An isoleucine on one of the target's helices lay at the heart of this binding site, offering a greasy surface between a basic patch of lysine and arginine on one side and a neighboring strand on the other. The target was a GYD domain superfamily protein from unclassified Chloroflexota, possibly a single domain of it.

Target sequence: MAIYILLGTLTDEGAENLRVNPDWIGELNRDLEVMGVKMLSQYAVLGPYDIVSLIEAPDNKSVIRVSTELTLRGSLKITTLPAMPIEEYLATLR

Starting binder, a 76-residue helical minibinder: MSREDIRKLVELMAKFPESMHDDLAEVWLEVQEEEGASPEEIDRNIEVLAEEIARAGLEAELESFLAAVRAKAAQQ

This is the structural model for those sequences.
């Protein structure tokens, strides 16, 4: 299992979907868990992104499949960041 | 897989680090095979992919990705 951060921006379609059905995010997250990723935390944010998600997935291919699915649904544009806890990173320097 | 889908995916692929490009290529081909695409359809989609990468001006960013796709497709 590895950690990833998904930086999401809503498309015009995605923003409209969320406006008319606020539960849509929960529905999406359940679908992603069926695809084998675990949602660790999720935030609505301000700035160049709209939704930031911290997830756990078994491997790179799993997160790529999730990102592909989200993109093809047309509601989100995704930037995927492989990540690790900061203390784990610092340990690699010692 | 439509040209519009490929266009969306070009934008997505450009946002992954190059270290993941081999995995990206594997998934891109696997998804098409799982959807029942013939080798001929996959070859056509690779050419559309190359066209859309060029149209977006992302040849440098996606060079390793496209090379990996072509190499993996040729192994079939």
């Amino acid at each position: 299992m590895a950690i990833y951060i998904l930086l999401g921006t809503l498309t015009d379609e995605g923003a409209e979907n969320l406006r008319v059905n606020p539960d849509w995010i929960g529905e999406l997250n359940r679908d992603l868990e069926v695809m084998g990723v675990k949602m660790l935390s999720q935030y609505a944010v301000l700035g160049p992104y709209d939704i930031v998600s911290l997830i756990e997935a078994p491997d790179n291919k799993s997160v790529i499949r999730v990102s592909t699915e989200l993109t093809l649904r047309g509601s989100l544009k995704i930037t995927t960041l492989p990540a690790m806890p900061i203390e784990e990173y610092l340990a690699t320097l010692r | 897989m439509s040209r519009e889908d490929i266009r969306k995916l070009v934008e997505l692929m450009a946002k992954f680090p190059e270290s993941m490009h081999d995995d990206l290529a594997e998934v891109w081909l696997e998804v098409q095979e799982e959807e029942g695409a013939s080798p001929e359809e996959i070859d056509r989609n690779i050419e559309v992919l190359a066209e859309e990468i060029a149209r977006a001006g992302l040849e440098a960013e996606l060079e390793s990705f496209l090379a990996a796709v072509r190499a993996k497709a040729a192994q079939q």

All structures and binding outcomes described here came from computation, not from experiment.

That isoleucine, Ile64, shared its helix with Asn60, Lys61, Arg65, Ser67, Thr68, Thr71 and Leu72, while the strand contributed Lys77, Ile78, Thr79, Thr80 and Pro82. The binder covered this surface with its first two helices and the loop between them. Each candidate was made from the best design so far, called the reference, and compared with it. The starting binder was the first reference.

The first candidate changed methionine 20 to asparagine and ranked far worse. At the start of the binder's second helix, Met20 had rested against the target's Asn60, Ile64 and Pro82. Asn20 made no lasting contact, and the binder settled in a different pose. A short polar amide was probably a poor stand-in for a long, flexible, nonpolar chain bridging the target's helix and strand.

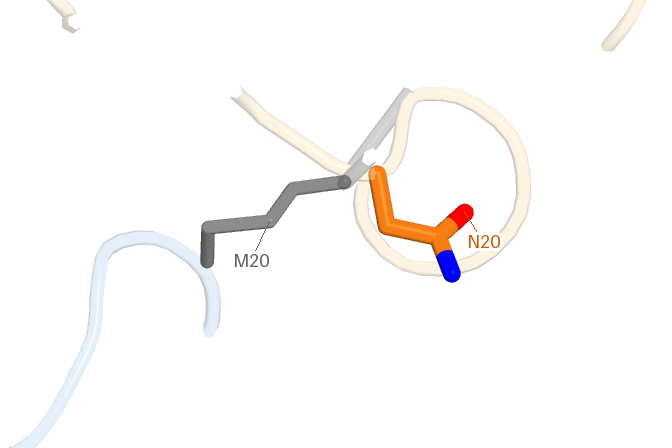
Methionine 20 to asparagine, with the old binder laid onto the new pose, the old side chain gray and the new one orange; target residues, blue in these close-ups, are too distant to appear here. Dashes in these pictures mark polar contacts in a single prediction; only those that persist from model to model count as bonds in the text.

Substituting leucine 12 to tyrosine, in the first helix, was predicted to weaken binding greatly. Leu12 had nestled against the target's Ser67, Thr71 and Ile78. Tyrosine formed hydrogen bonds to Ser67, Thr68 and the backbone of Ile64 and Thr68, but no longer touched Ile78. The binder also lost contacts from Leu9 to Thr68 and Phe16 to Ser67, along with Glu11's salt bridge to Lys77. The new hydrogen bonds apparently could not make up for a poorer fit.

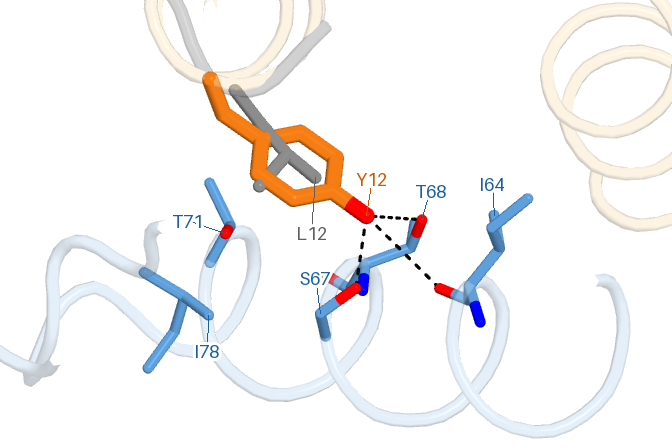
Leucine 12 to tyrosine, with target residues Ile64, Ser67, Thr68, Thr71 and Ile78.

With aspartate 5 to glutamate, predicted binding was essentially unchanged. Both side chains leaned on the target's Leu72 from near the beginning of the first helix. The extra methylene preserved the charge and found no new partner, so the reference stayed in place.

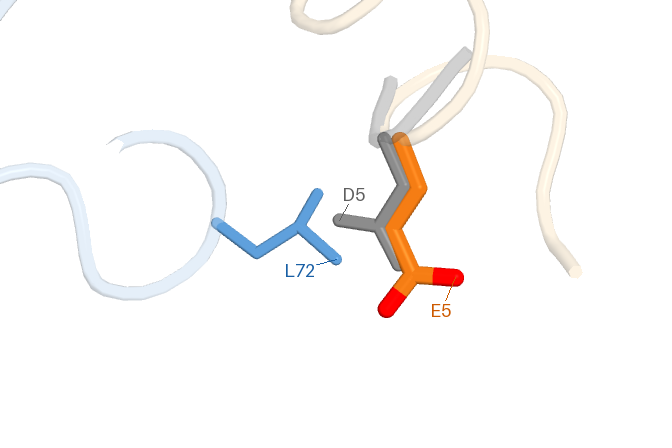
Aspartate 5 to glutamate, beside the target's Leu72.

Changing glutamate 30 to arginine was computed to be highly unfavorable. From the second helix, Glu30 had formed salt bridges with the target's Lys61 and Arg65, whereas the candidate could not be placed reliably on the target. Reversing the charge presumably turned attraction to this basic patch into repulsion.

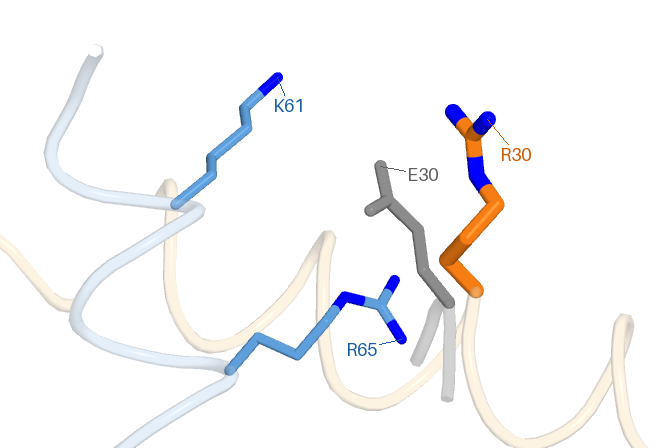
Glutamate 30 to arginine, with the target's Lys61 and Arg65.

The next candidate combined glutamate 11 to alanine with leucine 12 to lysine, and its predicted binding was sharply reduced. No dependable pose emerged. Alanine could not keep Glu11's salt bridge to the target's Lys77, and lysine brought a charge to the spot where Leu12 had met Ser67, Thr71 and Ile78. Either substitution, or both, could have been responsible.

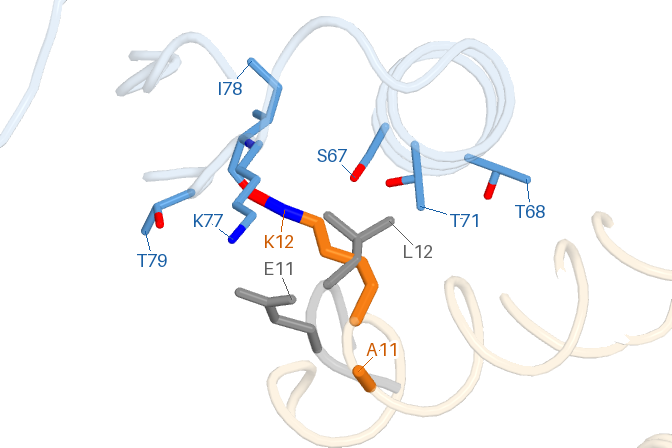
Leucine 12 to lysine and glutamate 11 to alanine, with target residues Ser67, Thr68, Thr71, Lys77, Ile78 and Thr79.

Lysine 15 to threonine ranked about level with the reference and was not kept. At the end of the first helix, either residue lay against Thr79 on the target's strand, although the neighboring Phe16 lost touch with Ser67. Lysine's length and charge seemed to add little here.

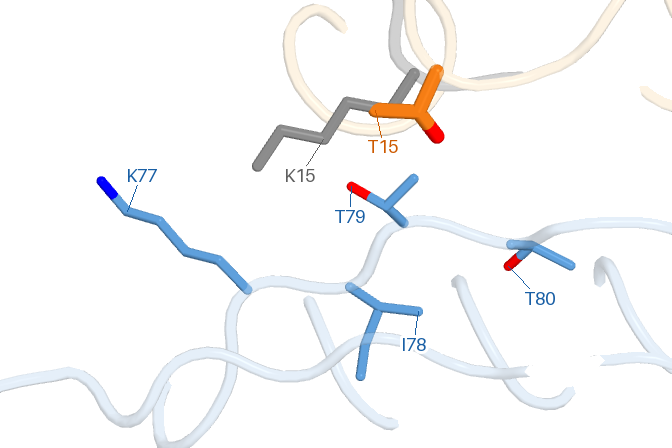
Lysine 15 to threonine, alongside the target's Lys77, Ile78, Thr79 and Thr80.

Methionine 20 to threonine was predicted to impair binding severely. The model gave no trustworthy arrangement of the two proteins, so new contacts could not be assessed. Threonine is short and branches close to the backbone, and like asparagine it probably could not span the target's Asn60, Ile64 and Pro82.

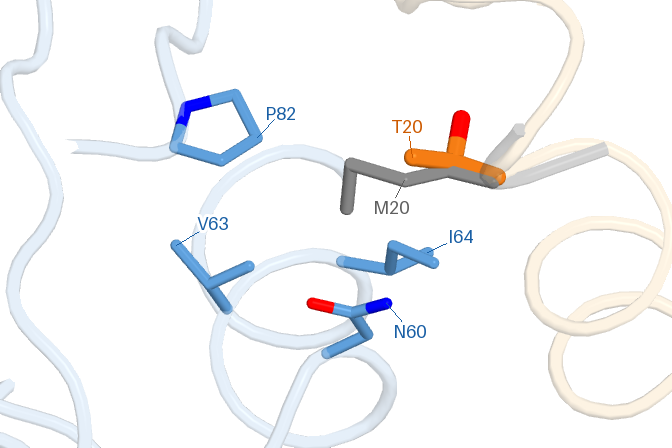
Methionine 20 to threonine, with the candidate laid onto the reference pose near target residues Asn60, Val63, Ile64 and Pro82.

In the binder's loop, phenylalanine 16 to glutamine left predicted binding much as it was. The ring had lain against the target's Ile64, Ser67 and Thr80. Glutamine instead hydrogen-bonded to Thr80 and to the backbone of Ile78 and Thr80, while the binder's Met20 gained contact with Thr80 and Glu26 pressed against Lys61. The aromatic ring thus appeared dispensable, but the exchange did not displace the reference.

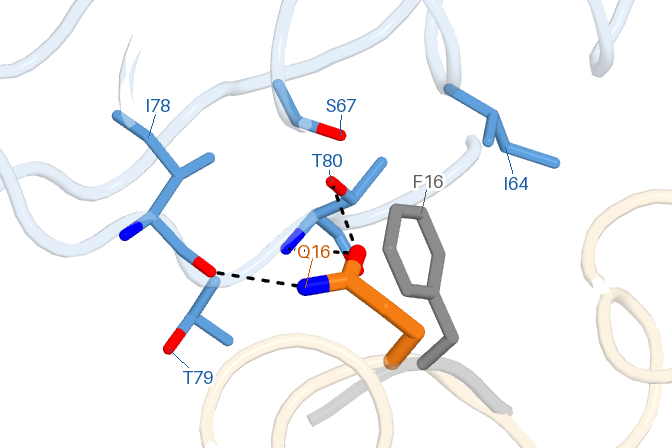
Phenylalanine 16 to glutamine, with target residues Ile64, Ser67, Ile78, Thr79 and Thr80.

Pairing aspartate 5 to glutamine with leucine 9 to phenylalanine produced a candidate that ranked much worse. Gln5 still touched the target's Leu72. Phe9 kept leucine's contacts with Thr68 and Leu72 but lost Thr71, and the binder's Leu12 picked up Thr68. A rigid ring may have sat poorly between the two helices, though these modest shifts did not explain so large a drop, and neither substitution was tested alone.

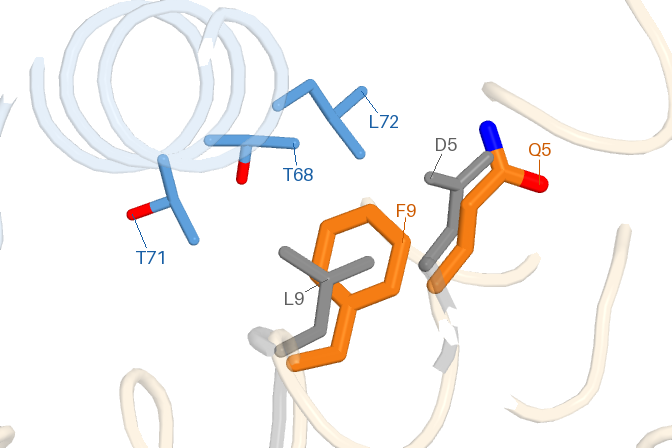
Leucine 9 to phenylalanine and aspartate 5 to glutamine, with the target's Thr68, Thr71 and Leu72.

Lysine 8 to tryptophan, together with proline 17 to phenylalanine, was computed to be strongly unfavorable. Lys8, in the first helix, had only grazed the target's Thr71, Leu72 and Gly74, while Pro17 had rested on Pro82 from the loop. The candidate's pose was too uncertain to interpret. Added bulk might have crowded either site, and removing proline might have loosened the loop.

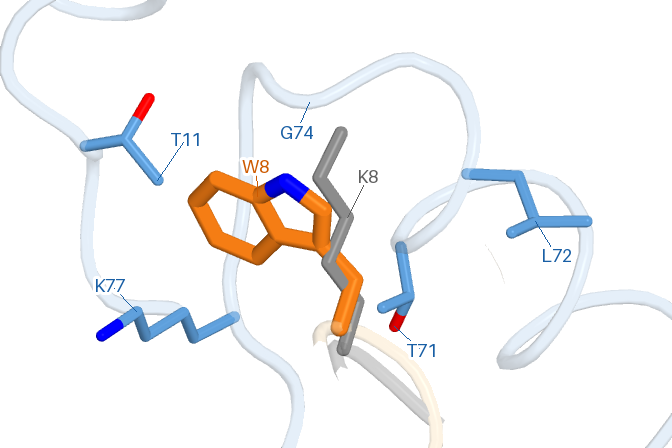
Lysine 8 to tryptophan, with target residues Thr11, Thr71, Leu72, Gly74 and Lys77.

Phenylalanine 16 to threonine was predicted to strengthen binding, and this candidate became the reference. Thr16 gave up the ring's contacts with Ile64, Ser67 and Thr80 and held none steadily itself. The gains came from its neighbors: Leu12 reached the target's Thr68, and both Pro17 and Met20 reached Thr80. A smaller residue may have let the loop and nearby helix ends settle more comfortably. Glutamine had also allowed Met20 to meet Thr80 without an overall gain, so that contact alone was unlikely to be the reason.

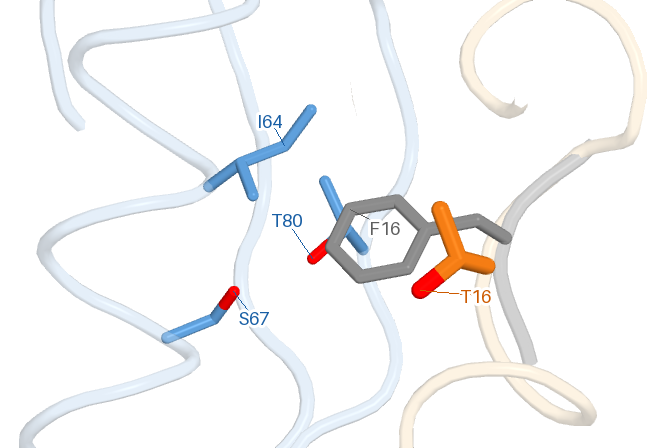
Phenylalanine 16 to threonine, with the target's Ile64, Ser67 and Thr80.

On this new reference, methionine 20 to histidine plus valine 27 to glutamine greatly reduced predicted binding. Met20 had been touching the target's Asn60, Ile64, Thr80 and Pro82, and Val27, further along the second helix, had covered Lys61, Ile64 and Arg65. The candidate had no convincing pose. Both substitutions put polar groups beside Ile64, a plausible cost that could not be divided between them.

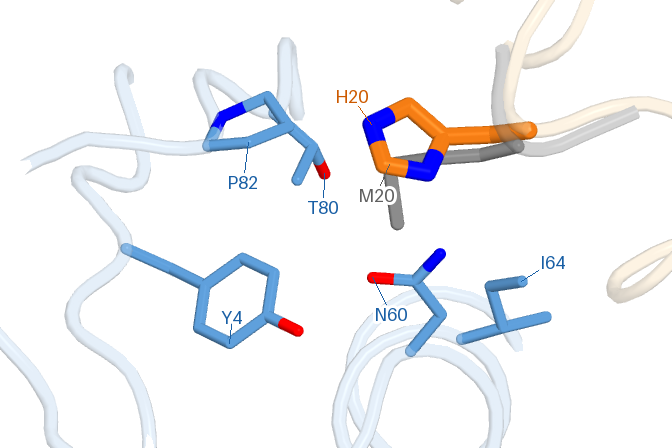
Methionine 20 to histidine, with the candidate laid onto the reference pose near target residues Tyr4, Asn60, Ile64, Thr80 and Pro82.

A candidate carrying leucine 12 to isoleucine and leucine 58 to tyrosine ranked worse. Ile12 retained the target's Thr71 but lost Ser67, Thr68 and Ile78. Glu11's salt bridge to Lys77 and Pro17's contact with Thr80 also disappeared. Position 58, in the fourth helix, stayed clear of the target with either side chain. Isoleucine's branch nearer the backbone was therefore the likelier cause, although an effect of tyrosine on the binder's fold remained possible.

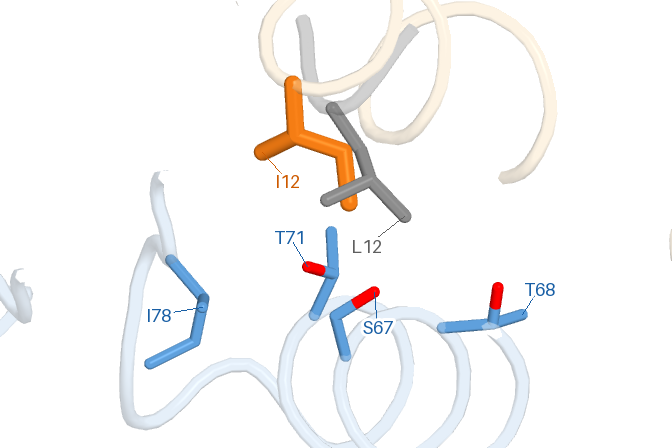
Leucine 12 to isoleucine, with target residues Ser67, Thr68, Thr71 and Ile78.

Aspartate 5 to asparagine made no appreciable difference to predicted binding. Asparagine lay against the target's Leu72 just as aspartate had. Together with the glutamate result, this suggested that neither the charge nor the exact length mattered much at this edge of the interface.

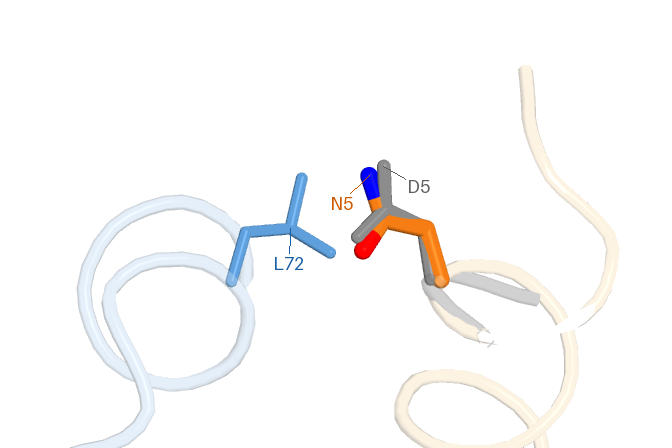
Aspartate 5 to asparagine, beside the target's Leu72.

Leucine 12 to arginine and valine 27 to methionine were together predicted to impair binding heavily. The complex could not be modelled with confidence. Arginine, like lysine before it, brought a long charged chain to leucine's place near the target's Thr71 and Ile78. Methionine stayed nonpolar but may have been too long for valine's seat against Lys61, Ile64 and Arg65. Their separate effects were unknown.

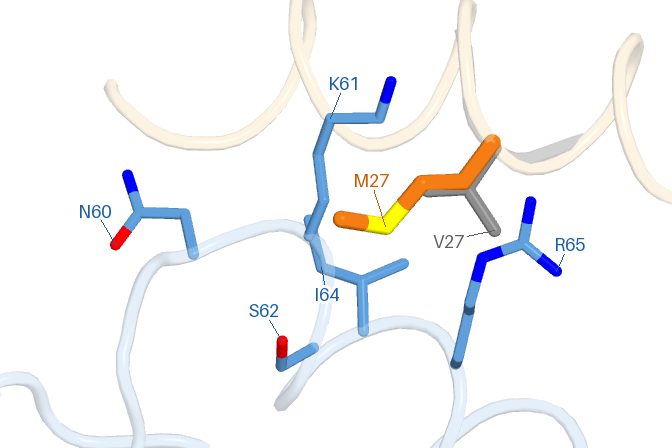
Valine 27 to methionine, with the candidate laid onto the reference pose near target residues Asn60, Lys61, Ser62, Ile64 and Arg65.

When leucine 12 to isoleucine was paired with glutamate 34 to lysine, predicted binding was reduced. Ile12 again touched only the target's Thr71. In the second helix, Lys34 lost glutamate's salt bridge to Arg65 and found no replacement. Glu30's bridge to Lys61 broke as well, and Pro17 and Met20 left Thr80, although Glu26 gained packing against Lys61. Poorer shape and a mismatched charge could both have contributed.

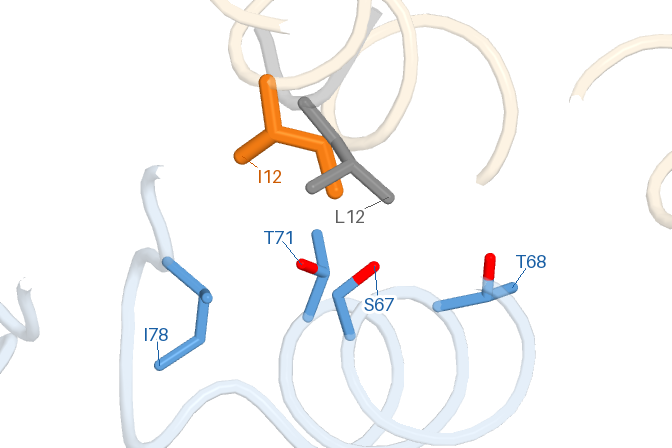
Leucine 12 to isoleucine in the candidate that also carried Lys34, with target residues Ser67, Thr68, Thr71 and Ile78.

Glutamate 11 to aspartate, combined with leucine 24 to alanine, was predicted to improve binding. This candidate became the reference, keeping Thr16. The shorter Asp11 merely brushed the target's Lys77, giving up the salt bridge, while Ala24 in the second helix still touched Ile64. Elsewhere, the binder's Lys15 formed a backbone-to-backbone hydrogen bond with Thr80, Met20 reached Val63, and Glu26 packed against Lys61, though Leu12 lost Thr68. Trimming the side chains may have let the binder seat more closely, but neither substitution could be credited alone.

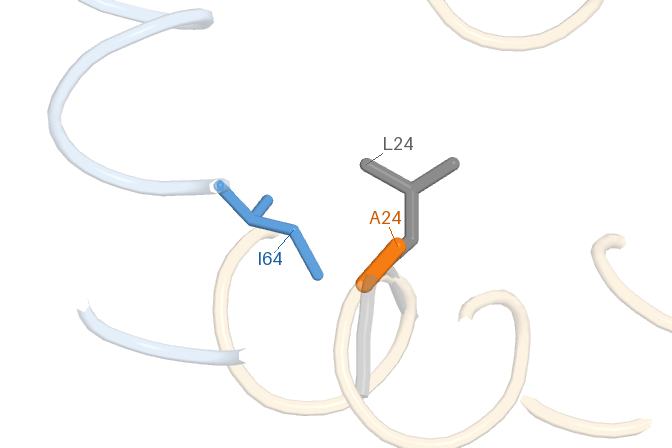
Leucine 24 to alanine, beside the target's Ile64.

Methionine 20 to leucine ranked worse than this reference. Leucine kept the target's Asn60, Thr80 and Pro82 but missed Val63 and Ile64. The backbone hydrogen bond from Lys15 to Thr80 was lost, as was Pro17's contact with Pro82. Being nonpolar was apparently not enough: methionine's unbranched reach seemed to matter too.

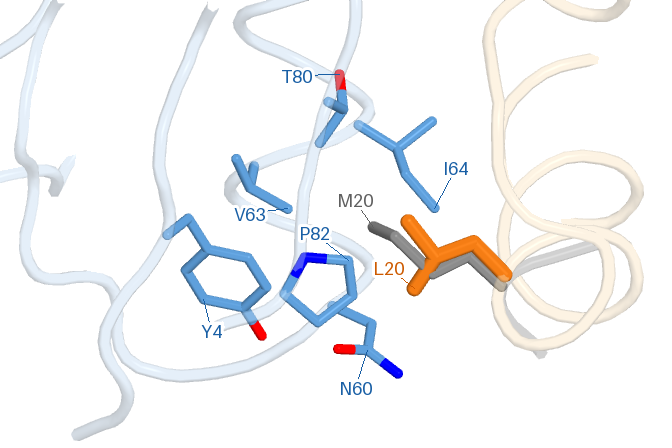
Methionine 20 to leucine, with target residues Tyr4, Asn60, Val63, Ile64, Thr80 and Pro82.

The best design overall carried phenylalanine 16 to threonine, glutamate 11 to aspartate and leucine 24 to alanine. It ranked far better than the starting binder, and its interface was predicted with confidence.

Final sequence: MSREDIRKLVDLMAKTPESMHDDAAEVWLEVQEEEGASPEEIDRNIEVLAEEIARAGLEAELESFLAAVRAKAAQQ

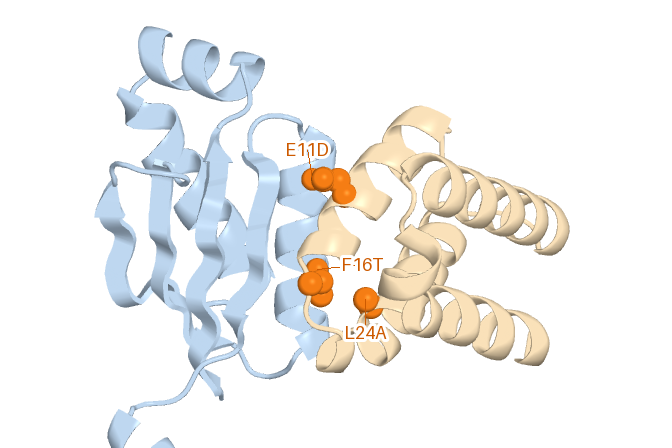
The final complex, with the target pale blue, the binder pale orange and the side chains that differ from the start as orange spheres.

For this target, the predictions favored nonpolar anchors of a particular shape. Binder position 20 was best as methionine, reaching from Asn60, Val63 and Ile64 across to Thr80 and Pro82. Position 12 was best as leucine, against Ser67, Thr71 and Ile78. Every candidate that replaced either ranked lower, even with similar side chains, though several carried a second substitution. Leu9, Pro17 and Val27 supplied further packing and were changed only in pairs, so the case for keeping them was less direct.

The predictions also favored acidic residues facing the target's Lys61 and Arg65, with Glu26, Glu30 and Glu34 forming salt bridges and Asp23 hydrogen-bonding to Asn60 nearby. Smaller residues suited position 16 and, as a pair, positions 11 and 24. Positions 5 and 15 tolerated the polar alternatives tried singly, and the salt bridge to Lys77 was expendable. The choices computed to be worth avoiding were positive charge opposite the basic patch, polar or charged residues at the anchors, and large rings along the first helix.